Shaping a nanobody against a Flavobacterium DUF6265 protein

How does a binder grip a surface where greasy and charged side chains lie side by side? The target, a DUF6265 family protein from Flavobacterium sp., offers strands bearing valines and aromatic rings among glutamates, aspartates and lysines. Covering nonpolar groups releases water favorably, but stripping water from a charge is costly unless a partner replaces it.

The target sequence is: MRKTLLTTLIVAIAFTSFKKNSQEEVFGNQTKKEFTQLNKVNWFLGNWENSTKEATFKEIWNKNNDSSYIGESFVIVEKDTVFYEKIDLFQSKDSLFYKVSVKDQNKEKPVSFYMTKSNDKEVTFENPKHDFPTKIVYTKITNDSLVATIYGKKDGKEMSETFPMKKTK

The starting nanobody is: QVKLEESGGGLVQAGGSLRLSCAASGSIIEKYNVGWFRQAPGKEREFVADIMSFTSGTYYADSVKGRFTIYRDNYKNTVYLQMNSLKPEDTAVYYCNALKLQELKVYWGQGTQVTVSS

Folding the sequences together gives this model.
């Protein structure tokens, strides 16, 4: 059972965050030139959350290696994870890819989006061939808050949904 | 405001099958992440399965993976849980819920009893 997935990930993320900060500074002088697209989204790194008494949405971002981050998205109801997605955010050549998968769940295939726009406060990932969503936008509101927005068409109508999150300590 | 009504519970012998229904009224069920939890006597309520709004992605607890299937019929405004190869440890009250993810608001049904005899 995956009842304690969050607890395990928190410990792993804490160690990863400390280690990545060290490695990023030492390796960063060399790798920043090589992985400039990934560096545009280094503000993703950390633990992000929105919660009520009834449910919690979390997104946890860690550095995986010099060319990639791993994101993990959770939906929690009561004490159980009721949904989980893994996001591989990686640079290949001059392109940044946002690859979403539902790990260990029956026959779900990964869906890749690619970065089409970025500035110091916002980044856009698109896949116009996907059913829904076709566009994902992360907007930095403050150093400790962001909004993720998904866009697409559903039943011929344009739709968007927003997911505000705050950084936790 | 969505309202949920579960049905399809009952008594079944081990190895048998049941299909639970979660019929929605007051809103379109496709707007919600819809799932099933269950509570056996003396235990905490635990997650079973859910189906995501719009994308129809599914997620299962390890204890039911391969035996249970969740699916949505938008025309009937209903989510189903097909339960196959039932075991006595599947005996519980099964609750449907609907989660409006953007609001993090959860609506619960009243529950339906499933009893699996040896």
């Amino acid at each position: 059972m995956r009842k304690t997935l969050l607890t395990t990930l928190i410990v792993a993320i804490a160690f990863t965050s400390f280690k990545k900060n060290s490695q990023e500074e030492v390796f960063g002088n060399q790798t920043k030139k090589e992985f400039t697209q990934l560096n545009k989204v280094n503000w993703f790194l950390g633990n992000w959350e929105n919660s009520t008494k009834e449910a919690t949405f979390k997104e946890i971002w860690n550095k995986n290696n010099d060319s990639s981050y791993i994101g993990e998205s959770f939906v929690i109801v009561e004490k159980d994870t009721v949904f989980y997605e893994k996001i591989d955010l990686f640079q290949s050549k001059d392109s940044l890819f946002y690859k979403v998968s539902v790990k260990d769940q029956n026959k779900e295939k990964p869906v890749s989006f690619y970065m089409t726009k970025s500035n110091d406060k916002e980044v856009t990932f698109e896949n116009p061939k996907h059913d829904f969503p076709t566009k994902i936008v992360y907007t930095k509101i403050t150093n400790d808050s962001l909004v993720a927005t998904i866009y697409g068409k559903k039943d011929g109508k344009e739709m968007s949904e927003t997911f505000p999150m705050k950084k936790t300590k | 405001q969505v309202k949920l009504e579960e049905s399809g519970g009952g008594l079944v012998q081990a190895g048998g099958s049941l299909r639970l229904s979660c019929a929605a009224s007051g809103s379109i069920i496709e707007k919600y992440n819809v799932g099933w939890f269950r509570q056996a006597p003396g235990k905490e309520r635990e997650f079973v399965a859910d189906i995501m709004s719009f994308t129809s992605g599914t997620y299962y607890a390890d204890s039911v993976k391969g035996r249970f299937t969740i699916y949505r019929d938008n025309y009937k405004n209903t989510v189903y849980l097909q339960m196959n190869s039932l075991k006595p440890e599947d005996t519980a009250v099964y609750y449907c819920n609907a989660l409006k993810l953007q609001e993090l608001k959860v609506y619960w049904g009243q529950g339906t009893q499933v009893t699996v005899s040896s």

All structures and binding effects described here are computed, with none measured. Residues are numbered sequentially along each chain, not by an antibody scheme. Each design adds substitutions to the incumbent, the best design so far, which is initially the starting nanobody.

What does Y59R+L101Y, in CDR2 and CDR3, do? It is predicted to diminish binding greatly. Binder Y59 lies against target V82, F83, Y84 and Q105, whereas arginine keeps only V82 and hydrogen-bonds to the T81 backbone. The nanobody shifts, and its F47 loses a backbone hydrogen bond to target D80. Binder Y101 retains leucine's partners, target V75 and F163, so suspicion falls on position 59.

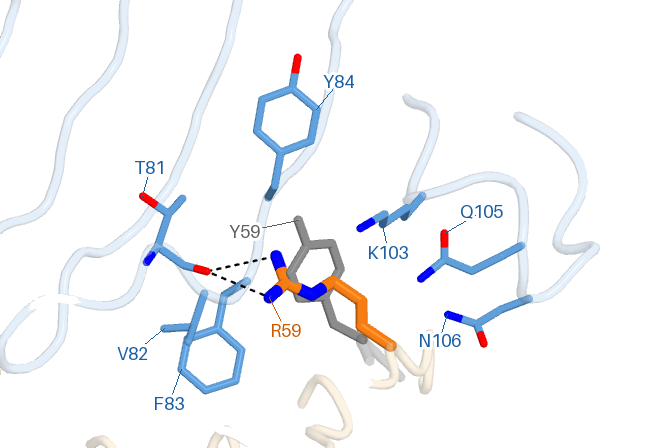
Y59R beside target V82, F83, Y84 and Q105, with the old side chain gray, the new one orange and target residues blue. These views use one predicted model apiece and draw its polar contacts as dashes; the description keeps to bonds found in a majority of the models.

How does Y59H+Q102Y fare? The pair is predicted to diminish binding. The smaller, more polar histidine holds only target Q105. In CDR3, the new tyrosine gives up glutamine's hydrogen bond to target E161, though it still touches that residue and adds I150 and F163. The extra packing apparently cannot repay the losses.

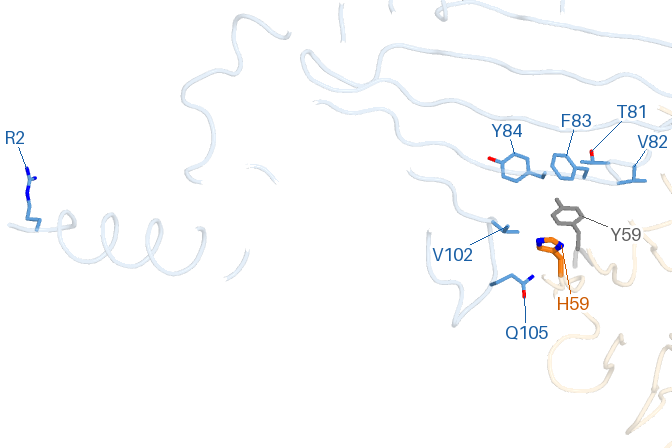
Y59H with target V82, F83, Y84 and Q105.

What about F54L+G57I, both in CDR2? This design is predicted to boost binding and becomes the incumbent. Leucine preserves the backbone hydrogen bond to target K154, while its packing moves from K154 and M159 to F132 and E161. Isoleucine reaches target F83 from a position where glycine made almost no contact. Covering that ring plausibly helps, although either substitution could be responsible.

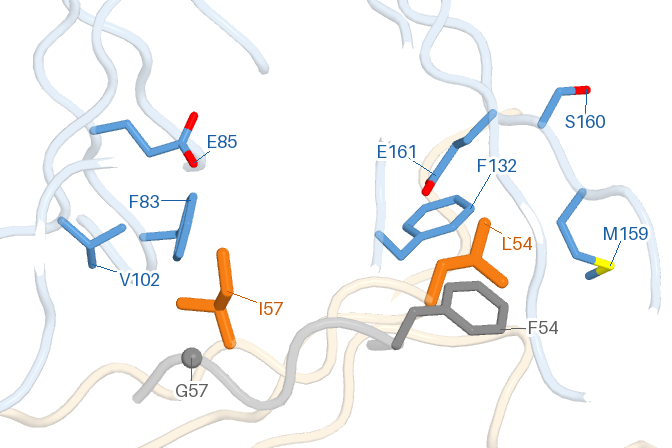
F54L+G57I among target F83, F132, M159 and E161.

Does M52R+T55S, in the same loop, make a difference? Predicted binding is about the same, so the incumbent stays. Arginine trades methionine's contact with target F83 for L6, T7 and a salt bridge to E85, while serine lets go of target F132. The pose shifts, and binder I57 and Y59 also leave F83. The new contacts may simply offset the old.

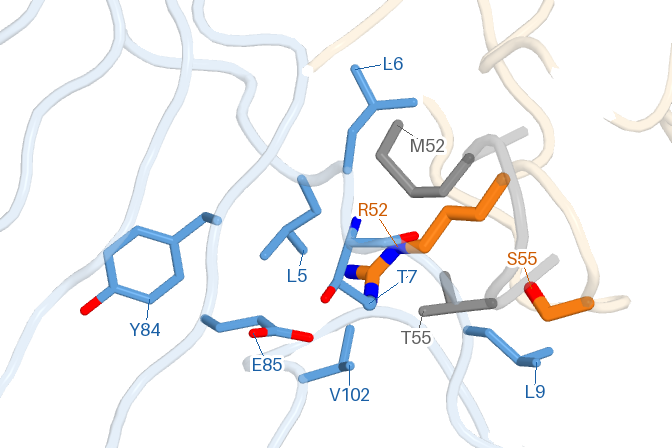
M52R+T55S with target L6, T7 and E85.

What follows from L104K+V106I in CDR3? Binding is predicted to stay roughly level, and neither substitution is kept. Binder L104 rests along target N50, S51, T52 and A55, with a backbone hydrogen bond to T52. Lysine touches T52 and hydrogen-bonds to N50, perhaps compensating for the lost packing. Isoleucine reproduces valine's contacts with target E54 and V77.

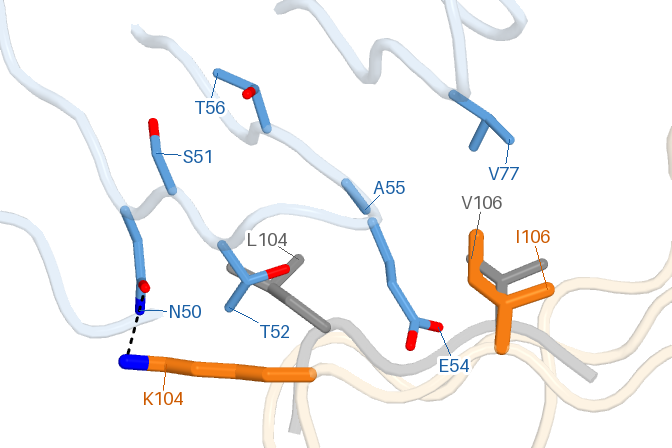
L104K+V106I near target N50, T52, E54 and V77.

And T58Y+V106K? This combination is predicted to diminish binding. Tyrosine gains packing and a backbone hydrogen bond with target N106, where threonine hardly engaged the target. Lysine forms a salt bridge with target E78 but abandons V77. An exposed ion pair may be poor payment for nonpolar contact, though the tyrosine could share the blame.

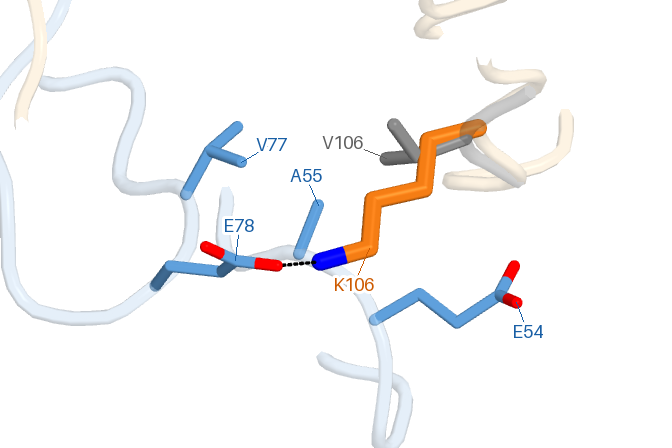
V106K beside target E54, V77 and E78.

Where does S53R+L101I lead? It is predicted to boost binding, and both substitutions join F54L+G57I in the incumbent. Serine only grazed target E161, whereas the long, positive arginine forms a salt bridge with it. Isoleucine keeps leucine's contacts with target V75 and F163 and also touches E161. Both changes converge on one glutamate, which suggests that engaging it pays.

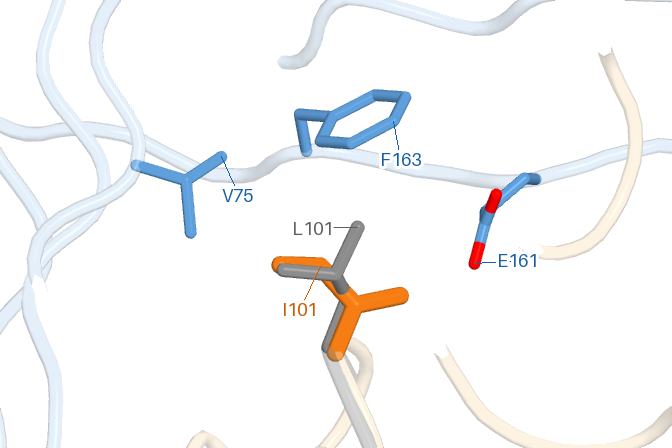
L101I with target V75, E161 and F163.

What happens with L54G+Y59R in CDR2? The model has it diminishing binding sharply. Glycine forfeits leucine's packing, now against target F132 and M159, and the backbone hydrogen bond to K154 goes too. Arginine again reaches only target T81 and V82, leaving the aromatic patch that tyrosine covered. The pose shifts and the binder's framework F37 loses target V77 and V82, so the damage seems to spread beyond the loop.

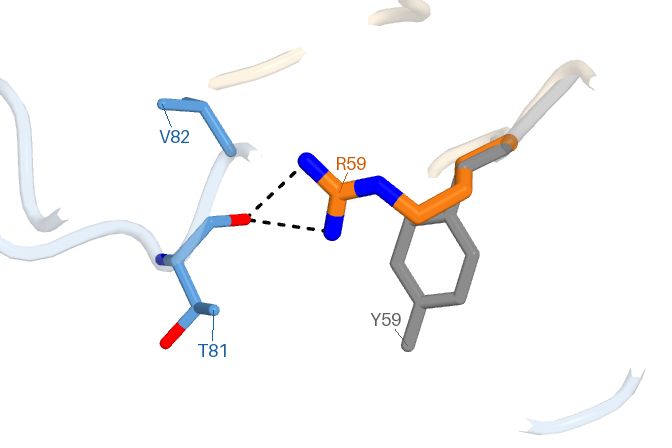
Y59R near target T81 and V82, with the old binder laid onto the new pose.

How does R53G+V106F compare with the incumbent? It is predicted to diminish binding. Glycine removes the salt bridge to target E161, while phenylalanine keeps valine's contacts with target E54 and V77. Binder K105 and W108 lose contacts as well, but the same losses were tolerated with L104K+V106I. The missing arginine is therefore a likely cause, although phenylalanine's bulk may contribute.

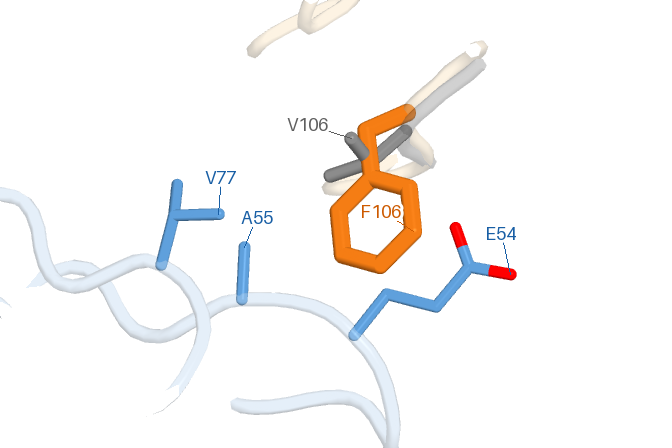
V106F beside target E54, A55 and V77.

What comes of Y59F+V106L? Predicted binding hardly moves, and the incumbent stands. Phenylalanine keeps tyrosine's contacts with target V82, F83, Y84 and Q105, dropping only V102, which suggests that the ring matters more than the hydroxyl. Leucine holds target E54 but loses V77, so losing that contact need not be costly by itself.

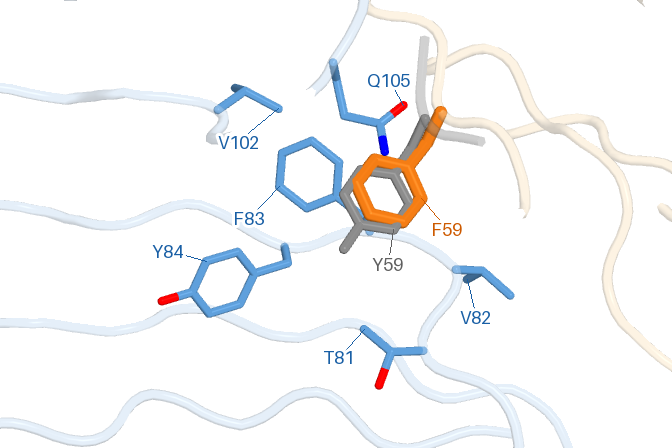
Y59F among target V82, F83, Y84, V102 and Q105.

Does S56K+I101M shift the balance? Computed binding is essentially unchanged, and the pair is not carried forward. Methionine adds target F57 to isoleucine's partners. In CDR2, lysine replaces a scarcely engaged serine and brings a positive charge close to target K154. Extra packing and repulsion may cancel, or both may matter little.

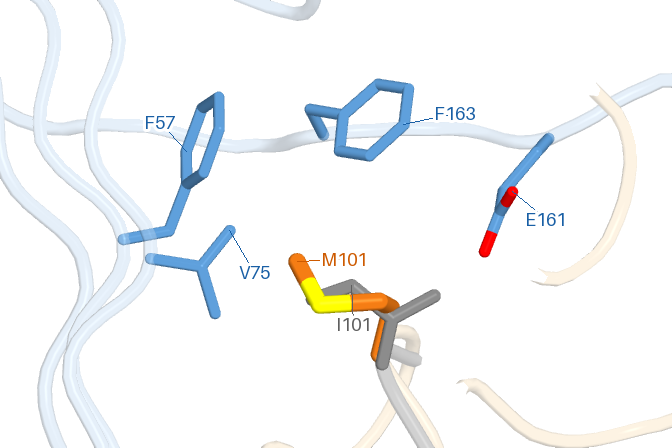
I101M with target F57, V75, E161 and F163.

What is the effect of L54Y+L99V? It is predicted to diminish binding severely. Tyrosine touches target K154 and M159 but loses leucine's F132 contact and backbone hydrogen bond to K154. In CDR3, valine only brushes the target, much as leucine did. The nanobody shifts, taking its I57 off target F83 and its Y59 off V82, which may explain more than either local change.

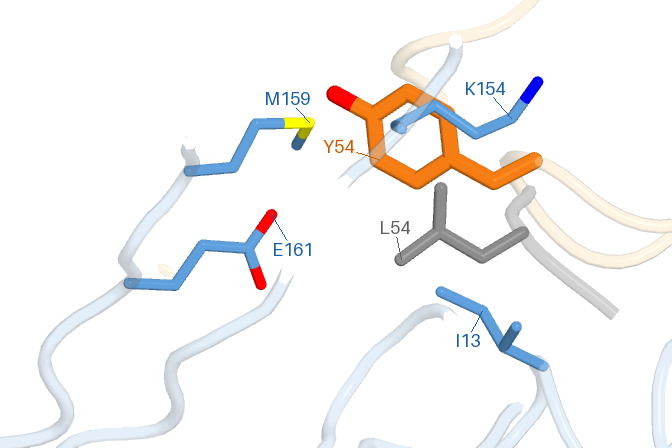
L54Y near target K154, M159 and E161, with the old binder superimposed on the new pose.

And Y59R+L99P? These substitutions are predicted to diminish binding greatly. Arginine exchanges tyrosine's broad packing for a salt bridge to target D80 and a hydrogen bond to the T81 backbone. Proline gains target V82, but binder F47 loses both V82 and its backbone hydrogen bond to D80. Polar links again seem a poor replacement for the ring, and proline may also constrain CDR3.

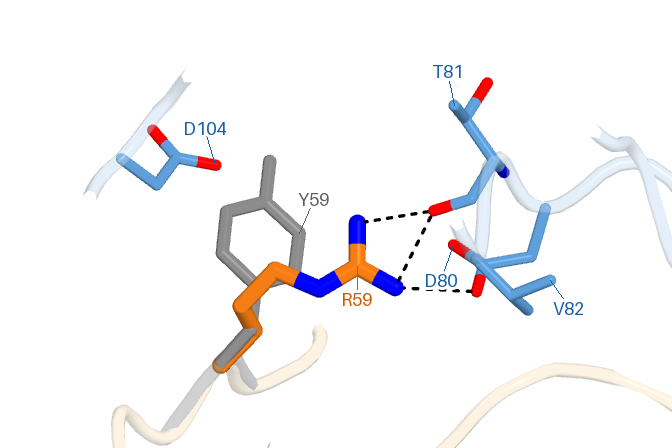
Y59R beside target D80, T81 and V82, with the old binder overlaid on the new pose.

What does L99M+L104F, within CDR3, bring? It is expected to diminish binding. Methionine reaches target V77, which leucine only skimmed, while binder V106 loses that same residue. Phenylalanine retains the contacts of binder L104 except target S51. Packing appears to be redistributed more than added, though the contacts do not clearly explain the decline.

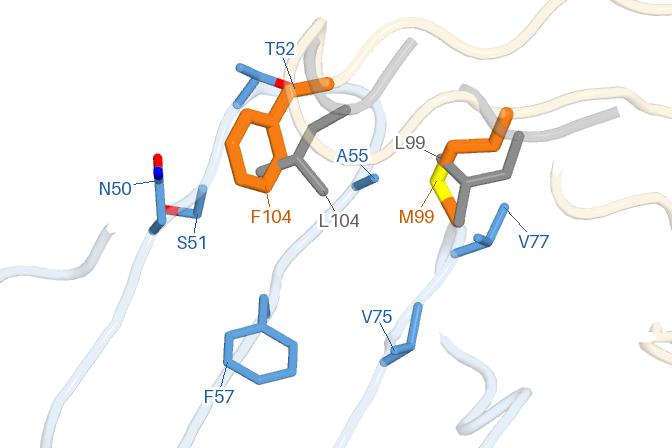
L99M+L104F with target N50, S51, T52, A55 and V77.

How does T58N+L99F turn out? It is predicted to diminish binding by a wide margin. Asparagine, like threonine, only grazes target Q105. Phenylalanine meets target V75, V77 and V82 where leucine made little contact, and binder I101 loses target E161. These contacts do not account for so large a fall. Crowding by the rigid ring is one possibility.

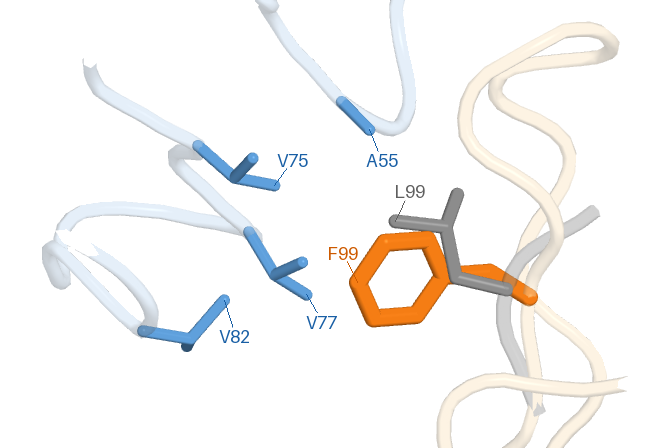
L99F among target A55, V75, V77 and V82.

The best design overall carries S53R+F54L+G57I+L101I. It is predicted to bind better than the starting nanobody, and its interface is modelled with confidence.

Its sequence is: QVKLEESGGGLVQAGGSLRLSCAASGSIIEKYNVGWFRQAPGKEREFVADIMRLTSITYYADSVKGRFTIYRDNYKNTVYLQMNSLKPEDTAVYYCNALKIQELKVYWGQGTQVTVSS

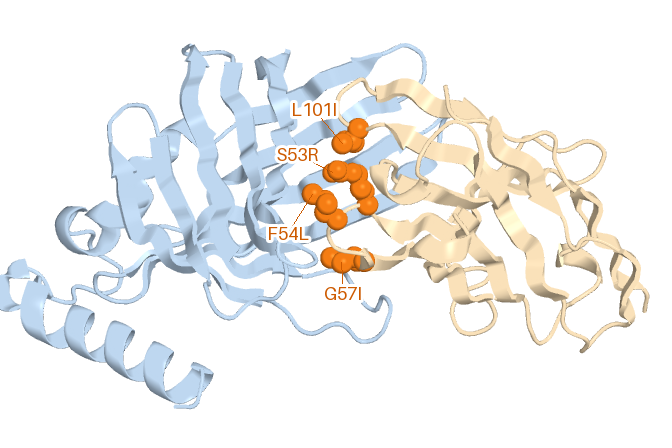
The whole final complex, with the target pale blue, the binder pale orange and the side chains of S53R+F54L+G57I+L101I as orange spheres.

So what does this target want from a binder? Because substitutions came in pairs, individual preferences remain inferences. The predictions favor tyrosine or phenylalanine at binder position 59, over target V82, F83 and Y84, with nonpolar M52 and I57 helping to cover F83. They favor arginine at binder position 53 opposite target E161, and leucine at 54 beside target F132 and M159.

In CDR3, they favor isoleucine or methionine at 101 against target V75 and F163, leucine at 104 near target T52, with lysine tolerated, and valine, isoleucine or leucine at 106 by target E54. The binder's unaltered framework also takes part, with F37, F47 and W108 covering the target stretch from V77 to V82 and R45 pairing with target E78.

The predictions argue against arginine or histidine at binder position 59, glycine at 53, glycine or tyrosine at 54, and lysine or phenylalanine at 106. They also favor leaving binder L99 alone: it makes little contact, yet every design that replaces it is predicted to diminish binding.